# Reading a nanobody interface on Dietzia thioredoxin

A tryptophan sits on a loop of Dietzia thioredoxin, offering a broad aromatic face to anything that approaches. This small redox protein is our target, and the binder is a 112-residue nanobody. The structures and binding effects here are computational estimates that experiments would have to confirm.

Target sequence: MGLFSRRSGASDSRGAQSALPAVTTDDFDQSVIEASHSCPVLVDFWAPWCRPCKAMDPVLAELAARYGDQLRILAVDIQTEPELASRLQILSIPLLTLYRDGTQVASLHGAQPKRAIADLIDSSIANS

Starting nanobody: EVQLVESGGGLVQAGGSLRLSCVASGITIGGNVLAWYRQPPGNERDWVATIYGGETYYADSVKGRFTVSRDNAKNTLYLQMNSLEPEDTATYYCWDMSNNIWGQGTLVTVSS

Modelled complex:
């Protein structure tokens, strides 16, 4: 019998609707805005009722693994974070928003194929 | 002028029922993502229920007791609350996410 070494991200898992680390209203500024000064942060705005959002989950998980430390991909459940969604004026989902140096630098609206998301990521981290 | 106005709150004994209404003016709510939230005294807003595209979703704490519905002809969102508990005491808000508009809230107090 081995130890179960699963340290709790229980507050982050949100019933396993997304494999990505979760961000809340309270930690958005630190986890996204401030963190984006160190590396780009891609934020997946989603909700449990959003079928196209769920369809993107395996694509985003694959991209997180591919880019490793070059990029952080995080998720915001707008259903549980309505104040953040309202503050950011999230009017429709799926929405992928890329942050760098404390500001939003790009976004993709609606369901997107892996290639489009990868192109967004590549152009945002392609510094000479 | 665009607004959402909640009504139907009040004082009710535990085990009782209330129906909340959220009437929209200046917009049509059909097809939108609509939700009920509640803010217990001294706490942040908690999600209660969502309706979108004929589908409904509920927080675990209210499943089986609360029902969200919409009447497009009356431009009104409803929350039927049954088997109320003291923990349901809160100000209840409706939210139209598609337009990013909140109502002003209606207070529900459930006495033990």
């Amino acid at each position: 019998m081995g130890l179960f070494s699963r340290r709790s991200g229980a507050s982050d898992s949100r019933g396993a609707q997304s494999a990505l680390p979760a961000v809340t209203t309270d930690d958005f500024d630190q986890s996204v805005i401030e963190a984006s000064h160190s590396c780009p942060v891609l934020v997946d705005f989603w909700a449990p009722w959003c079928r196209p959002c769920k369809a993107m989950d395996p694509v985003l998980a694959e991209l997180a693994a591919r880019y490793g430390d070059q990029l952080r991909i995080l998720a915001v459940d707008i259903q549980t974070e309505p104040e953040l969604a309202s503050r950011l004026q999230i009017l429709s989902i799926p929405l992928l928003t890329l942050y760098r140096d404390g500001t939003q630098v790009a976004s993709l609206h609606g369901a997107q194929p892996k290639r489009a998301i990868a192109d967004l990521i590549d152009s945002s981290i392609a510094n000479s | 002028e665009v607004q959402l106005v909640e009504s139907g709150g009040g004082l009710v004994q535990a085990g009782g029922s209330l129906r909340l209404s959220c009437v929209a003016s200046g917009i049509t709510i059909g097809g939108n993502v609509l939700a009920w939230y509640r803010q217990p005294p001294g706490n942040e807003r908690d999600w209660v229920a969502t309706i979108y595209g004929g589908e409904t979703y509920y927080a675990d704490s209210v499943k089986g007791r609360f029902t969200v519905s919409r009447d497009n002809a009356k431009n009104t969102l409803y929350l039927q609350m049954n088997s109320l508990e003291p923990e349901d005491t809160a100000t209840y808000y409706c939210w139209d996410m598609s337009n990013n508009i909140w109502g002003q809230g209606t207070l529900v107090t459930v006495s033990s």

Numbering runs sequentially along each chain, with no antibody scheme. The tryptophan is the target's W49, and the starting binder surrounds it with V33 from CDR1, T50, Y52 and Y57 from CDR2, and M97 from CDR3. Nearby, the binder's framework meets target Q79 and P82, while CDR3 reaches a helix carrying A85 and S86. Each design is made from the best design so far and compared with it.

## The loops around W49 and S86

Q: Binder Y57 rests against target W49, and binder N100 hydrogen-bonds to target S86, including its backbone. Is Y57L/N100R likely to hurt the interaction?

A: Yes, the prediction is much worse, and the starting design stays. No reliable binding arrangement emerges. Losing an aromatic ring beside W49 could be costly, as could trading a compact amide for a long, charged arginine, but this design cannot separate the two.

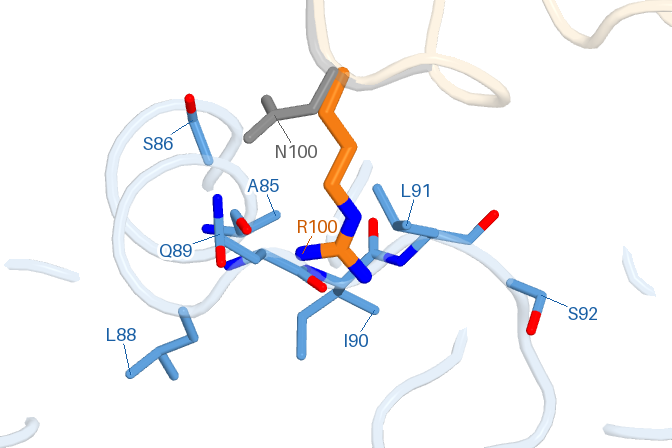
N100R overlaid on the earlier pose near target S86, Q89 and L91, with the old side chain gray, the new one orange and target residues blue. In every panel, a dashed line is a polar contact in that particular model; the description keeps to bonds found in a majority of the models.

Q: Binder V33 also touches target W49. Does V33P render the binder less effective?

A: Yes, it is predicted to be far less effective, and we keep valine. The model cannot place this variant with confidence. Proline restricts the backbone and removes an amide hydrogen, which may not suit CDR1 in this particular design, though there are no contacts to test that idea against.

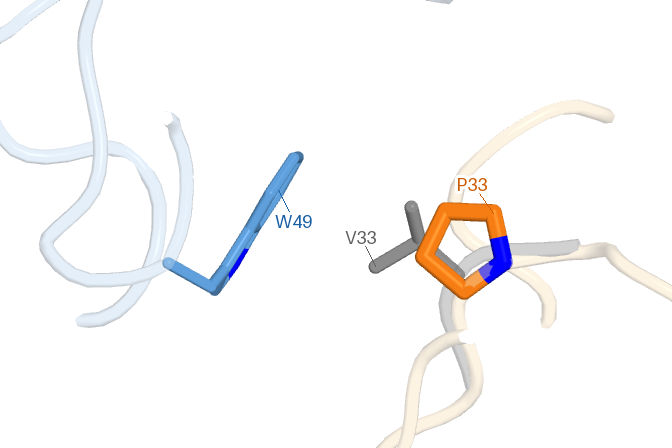
V33P overlaid on the earlier pose beside target W49.

Q: Binder M97 lies against target W49, I78 and S92. What's the call on M97F: keep, cut or indifferent?

A: Keep; predicted binding improves, and this becomes the best design so far. Phenylalanine retains methionine's partners and adds target I90, L91 and I93. A broad, rigid ring probably fills this mostly hydrophobic patch better than a slender, flexible chain. The following designs build on F97.

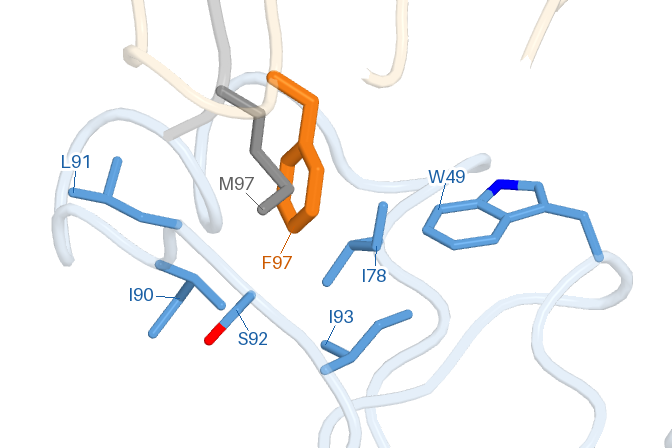
M97F among target W49, I78, I90, L91, S92 and I93.

Q: Binder V33 and Y57 both contact target W49. Is V33M/Y57W likely to weaken the interaction?

A: Yes, the model expects it to, so neither replacement is kept. Both larger side chains still touch W49, and binder W95 picks up target I78. The contacts alone don't explain the decline, although extra bulk around the tryptophan may fit less comfortably.

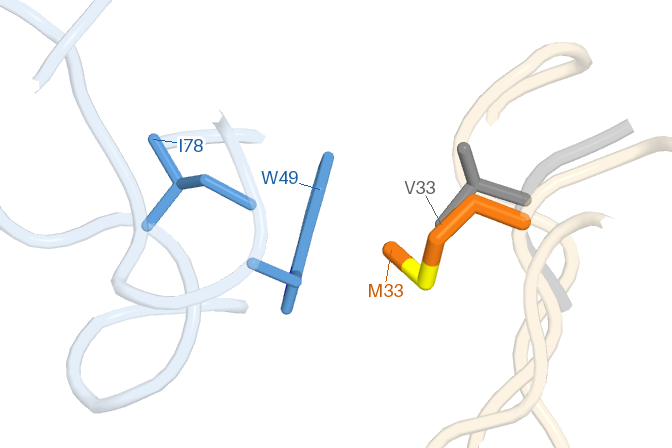
V33M beside target W49 and I78.

Q: Binder N100 makes hydrogen bonds with target S86. Does N100S leave the binder less effective?

A: Yes, less effective by prediction, and asparagine stays. Serine only grazes target S86, Q89 and L91. It is polar too, but seems too short to reproduce the hydrogen bonds and too small to offer much packing in exchange.

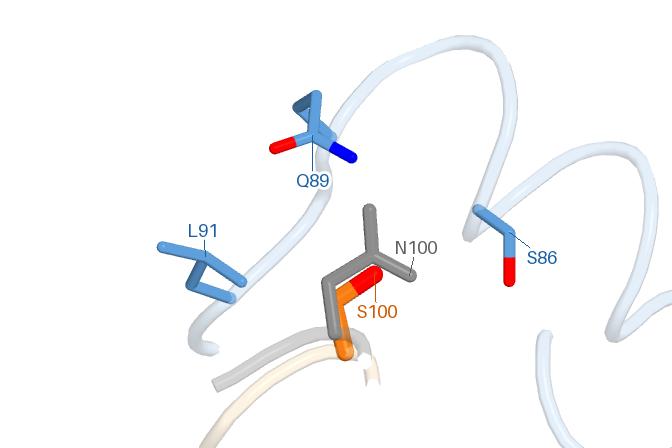
N100S near target S86, Q89 and L91.

## CDR3 along the helix and the L91 loop

Q: Binder W95 covers target P82 and A85, while binder S98 just brushes target L91. Keep, cut or indifferent on W95L/S98I?

A: Cut; modelled binding worsens sharply, with no dependable pose. Tryptophan rings stack well against proline, and leucine offers much less surface to lay over this helix. That is a plausible cause, but the branched isoleucine at 98 could also be disturbing the loop.

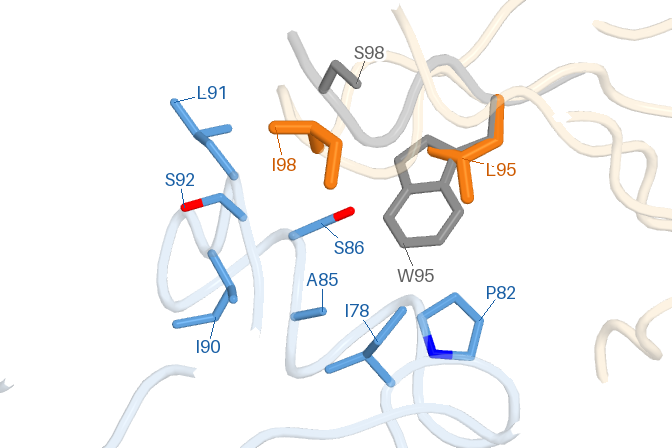
W95L/S98I overlaid on the earlier pose near target P82, A85 and L91.

Q: Binder F97 sits among target W49, I78 and the stretch from I90 to I93, with binder S98 at the edge of L91. Is F97Y/S98P likely to hurt?

A: Yes, the predicted damage is large, and the pair is dropped. Tyrosine touches I78 and L91 and hydrogen-bonds to the L91 backbone, but loses W49, I90, S92 and I93. Proline hardly meets L91. The binder shifts, gaining a hydrogen bond from its T50 to target Q79, while its W95 leaves A85 and its N100 and W102 lose hydrogen bonds to S86. Either the hydroxyl or the stiffened loop may be pulling CDR3 out of place.

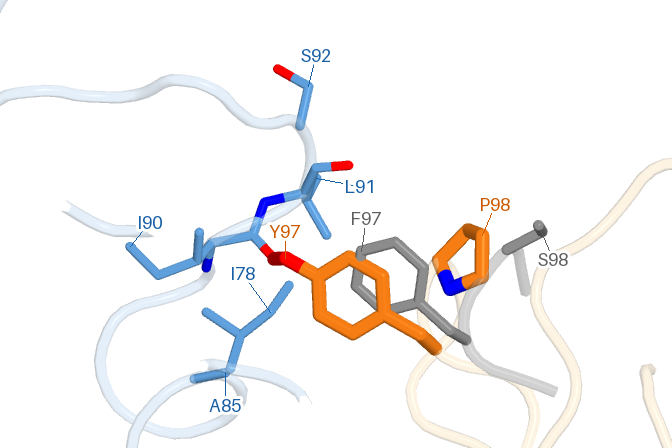
F97Y/S98P near target I78, I90, L91 and S92, with the old binder overlaid on the new pose.

Q: Binder G31 in CDR1 has no steady target contact, whereas binder N100 hydrogen-bonds to target S86. Does G31N/N100T make for a less effective binder?

A: Yes, far less effective in the model, so both are set aside. The complex has no trustworthy arrangement. Threonine may share serine's lack of reach at 100, and replacing glycine could restrict the shape of CDR1.

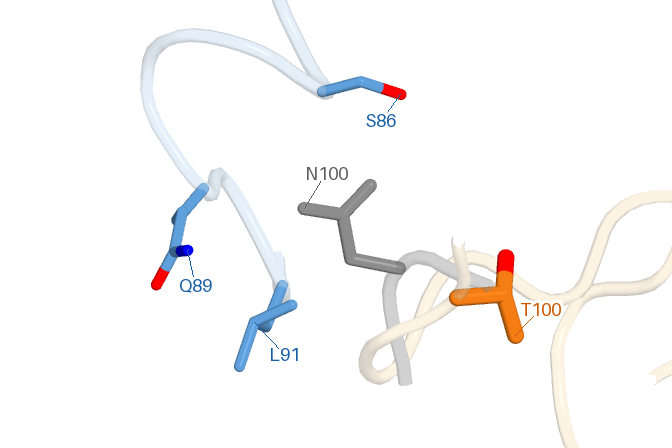
N100T overlaid on the earlier pose near target S86, Q89 and L91.

## The W49 face and the hydrophobic patch beside it

Q: Binder V33 leans on target W49. What's the call on V33M by itself?

A: Indifferent; predicted binding is about flat, and valine remains. Methionine keeps the W49 contact as the pose shifts, so a flexible hydrophobic chain seems tolerable here. This suggests that the decline with V33M/Y57W came from Y57W or from the combination.

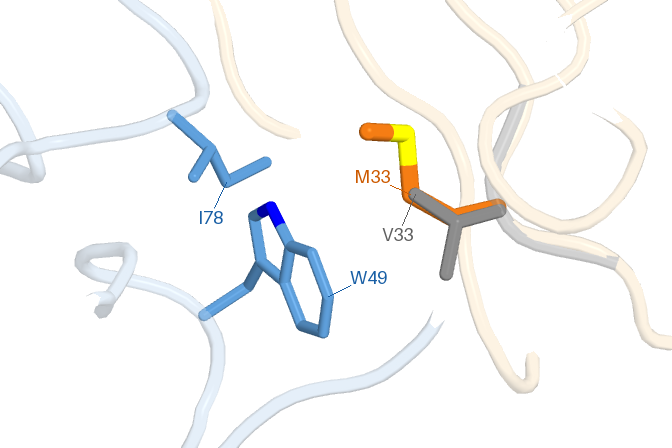
V33M near target W49 and I78, with the old binder overlaid on the new pose.

Q: Binder F97 spans the target's hydrophobic patch from W49 to I93, and binder N99 makes only glancing contact with L91. Is F97L/N99T likely to harm the interaction?

A: Yes, it is expected to do so badly, and we discard it. The model settles on no convincing pose. Leucine is hydrophobic but may be too small to stand in for the ring, though threonine's share of the loss is unknown.

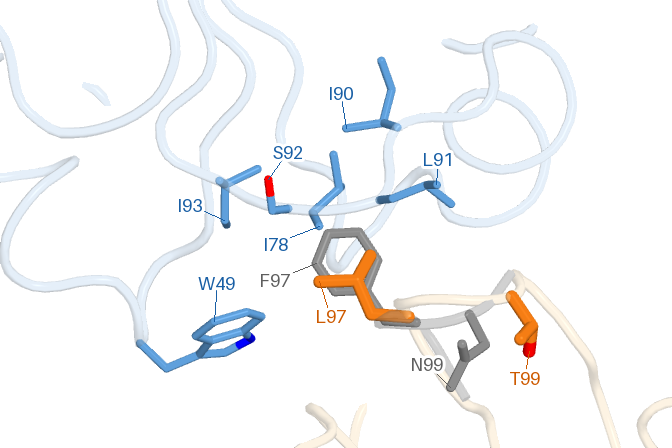
F97L/N99T with target W49, I78 and I90 through I93.

Q: Binder V33 offers target W49 a small hydrophobic surface. Does V33Y render the binder less effective?

A: Yes, much less effective as computed, so it is not carried forward. Tyrosine both contacts W49 and hydrogen-bonds to it, but the pose moves and binder F97 loses its hold on that same tryptophan. The bulky ring appears to win its own contact at the expense of a more useful one.

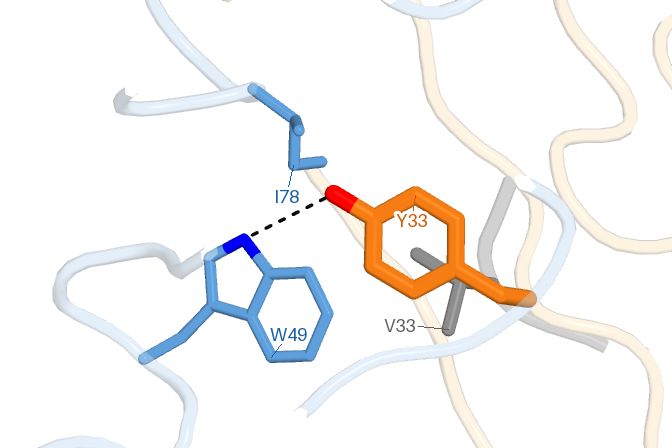
V33Y beside target W49 and I78.

Q: Binder F97 contacts target W49, I78 and I90 through I93, while binder N99 skims L91. Keep, cut or indifferent on F97L/N99H?

A: Cut; predicted binding falls a long way. Leucine reaches W49 and I78 but none of I90 through I93, and histidine stays marginal at L91. Both F97L designs fare poorly, which points toward the missing ring, although neither tests that replacement alone.

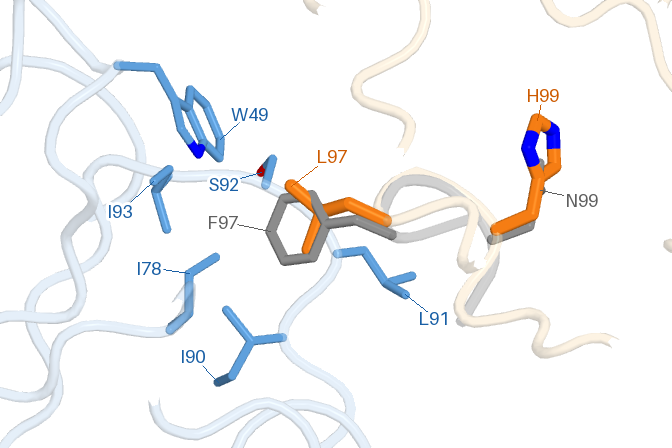
F97L/N99H with target W49, I78 and I90 through I93.

## The rim from Q89 to L91

Q: Binder S98 scarcely reaches target L91. Is S98F likely to hurt the interaction?

A: Yes, the prediction is worse, and serine stays. The ring engages L91 no more than serine does. Elsewhere, binder T50 gains a hydrogen bond to target Q79 and binder W95 meets I78, so the contacts don't account for the loss. Perhaps the added hydrophobic surface is simply left exposed.

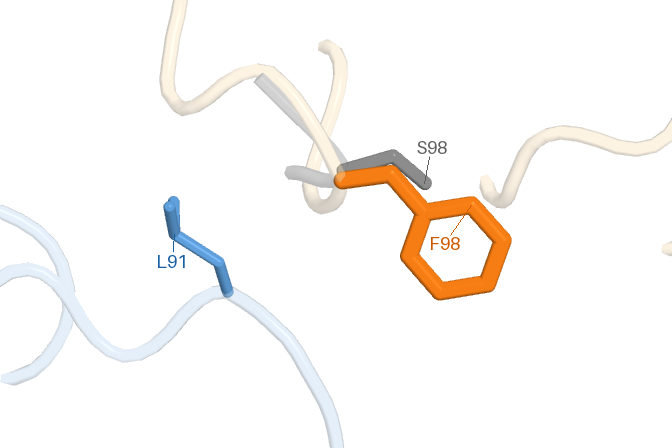
S98F near target L91.

Q: Binder V33 touches target W49, and binder N100 hydrogen-bonds to target S86. Does V33P/N100L make the binder less effective?

A: No, it is predicted to be more effective, and it becomes the best design so far, with both replacements carried forward. Proline sits against W49, while leucine gives up S86 to lie along target Q89, I90 and L91. The pose shifts: binder W47 and T50 gain hydrogen bonds to target Q79, and binder E55 forms a salt bridge with target R51. Binder W95 lets go of A85, and F97 of I90 and L91.

Leucine seems to take over part of the hydrophobic surface that F97 vacates. Still, N100L is never tried alone, so the credit belongs to the pair. V33P fared badly in the starting design, which suggests that its effect depends on the residues around it.

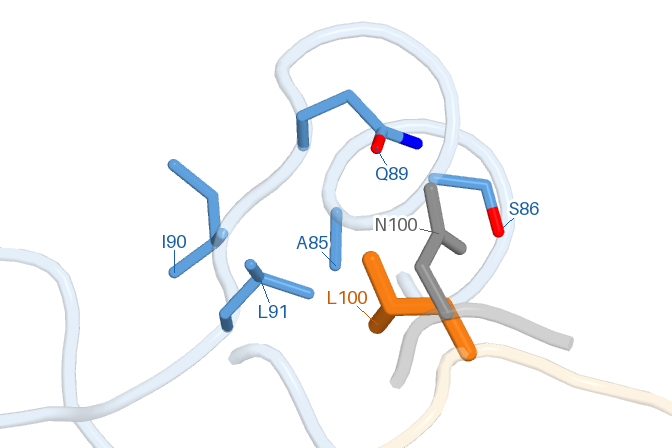
N100L near target S86, Q89, I90 and L91.

Q: Binder L100 now lies along target Q89, I90 and L91. What's the call on L100F?

A: Cut; computed binding worsens greatly. Phenylalanine keeps those partners and adds target A85, so the contacts offer no clear explanation. A rigid ring may fit this spot more awkwardly than leucine, even while touching more of it.

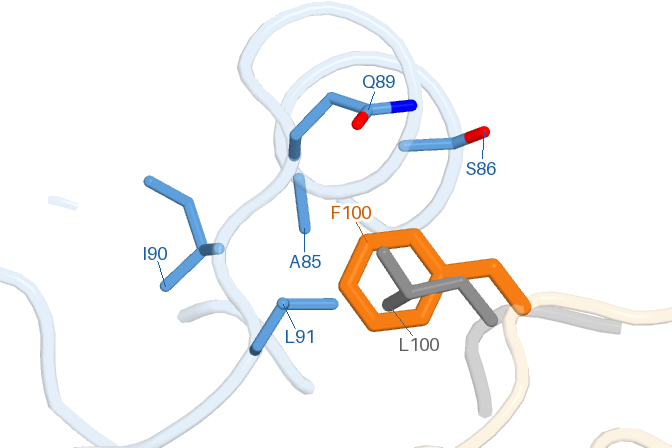
L100F near target A85, Q89, I90 and L91.

Q: In the current pose, binder F97 contacts target W49, I78 and Q79, and binder L100 covers Q89 to L91. Is F97W/L100E likely to hurt?

A: Yes, severely by prediction, and neither is retained. The model finds no credible placement. Tryptophan may be too large for its space, and glutamate brings a charge to a largely hydrophobic surface. Either could be responsible.

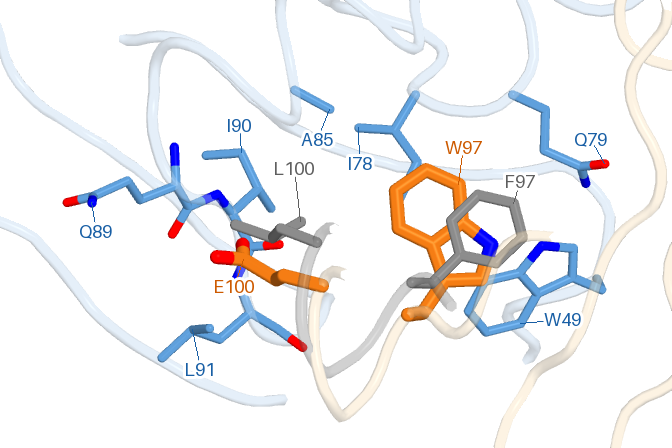
F97W/L100E overlaid on the earlier pose near target W49, I78, Q79, I90 and L91.

Q: Binder S98 still only brushes target L91. Does S98L render the binder less effective?

A: Yes, predicted binding is weaker, so we keep serine. Leucine remains on the fringe of L91. As with phenylalanine here, the likely trouble is a hydrophobic side chain with little to bury itself against.

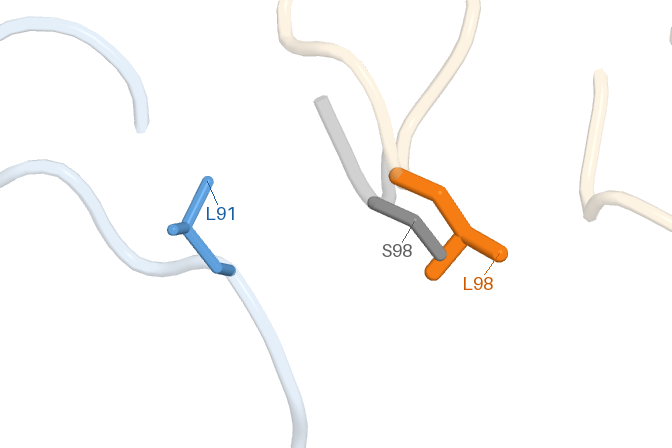
S98L near target L91.

## What this target wants

The best design overall carries V33P/M97F/N100L. It is predicted to bind far better than the starting nanobody, with a confidently modelled interface.

Final nanobody: EVQLVESGGGLVQAGGSLRLSCVASGITIGGNPLAWYRQPPGNERDWVATIYGGETYYADSVKGRFTVSRDNAKNTLYLQMNSLEPEDTATYYCWDFSNLIWGQGTLVTVSS

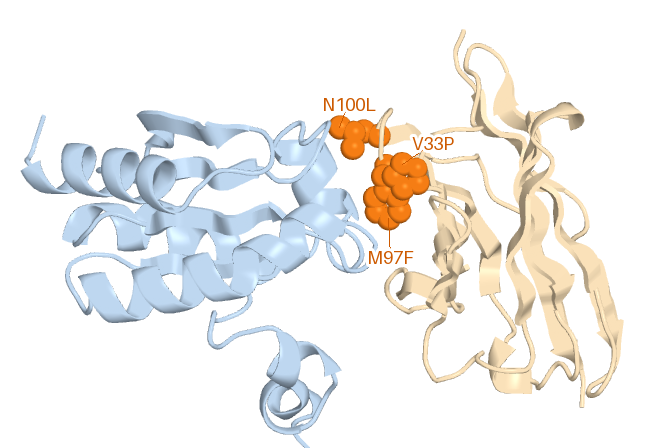
The final complex, with the target pale blue, the binder pale orange and the side chains of V33P, M97F and N100L as orange spheres.

The predictions favor enclosing target W49 with binder P33, T50, Y52, Y57 and F97. Phenylalanine at 97, which also meets target I78 and Q79, is the one replacement shown to help on its own. Designs with leucine, tyrosine or tryptophan there all do much worse, though each carries a second change. Position 33 accepts valine or methionine, and proline alongside F97 and L100, but tyrosine is disfavored.

At binder position 100, the favored design lays leucine along target Q89 to L91, where phenylalanine does poorly. Binder Y37, W95 and W102 cover target P82. Polar support comes from binder Y37, W47 and T50 hydrogen-bonding to target Q79, and from binder E55 pairing with target R51. Binder E44 remains close to the like-charged target D26, a possible liability that goes untested.

The predictions also favor leaving Y57, W95 and the small S98 in place. Avoid large hydrophobic side chains at 98, and be wary of charge at 100. On this surface, an added contact seems to pay only when the side chain fits and the rest of the interface can accommodate it.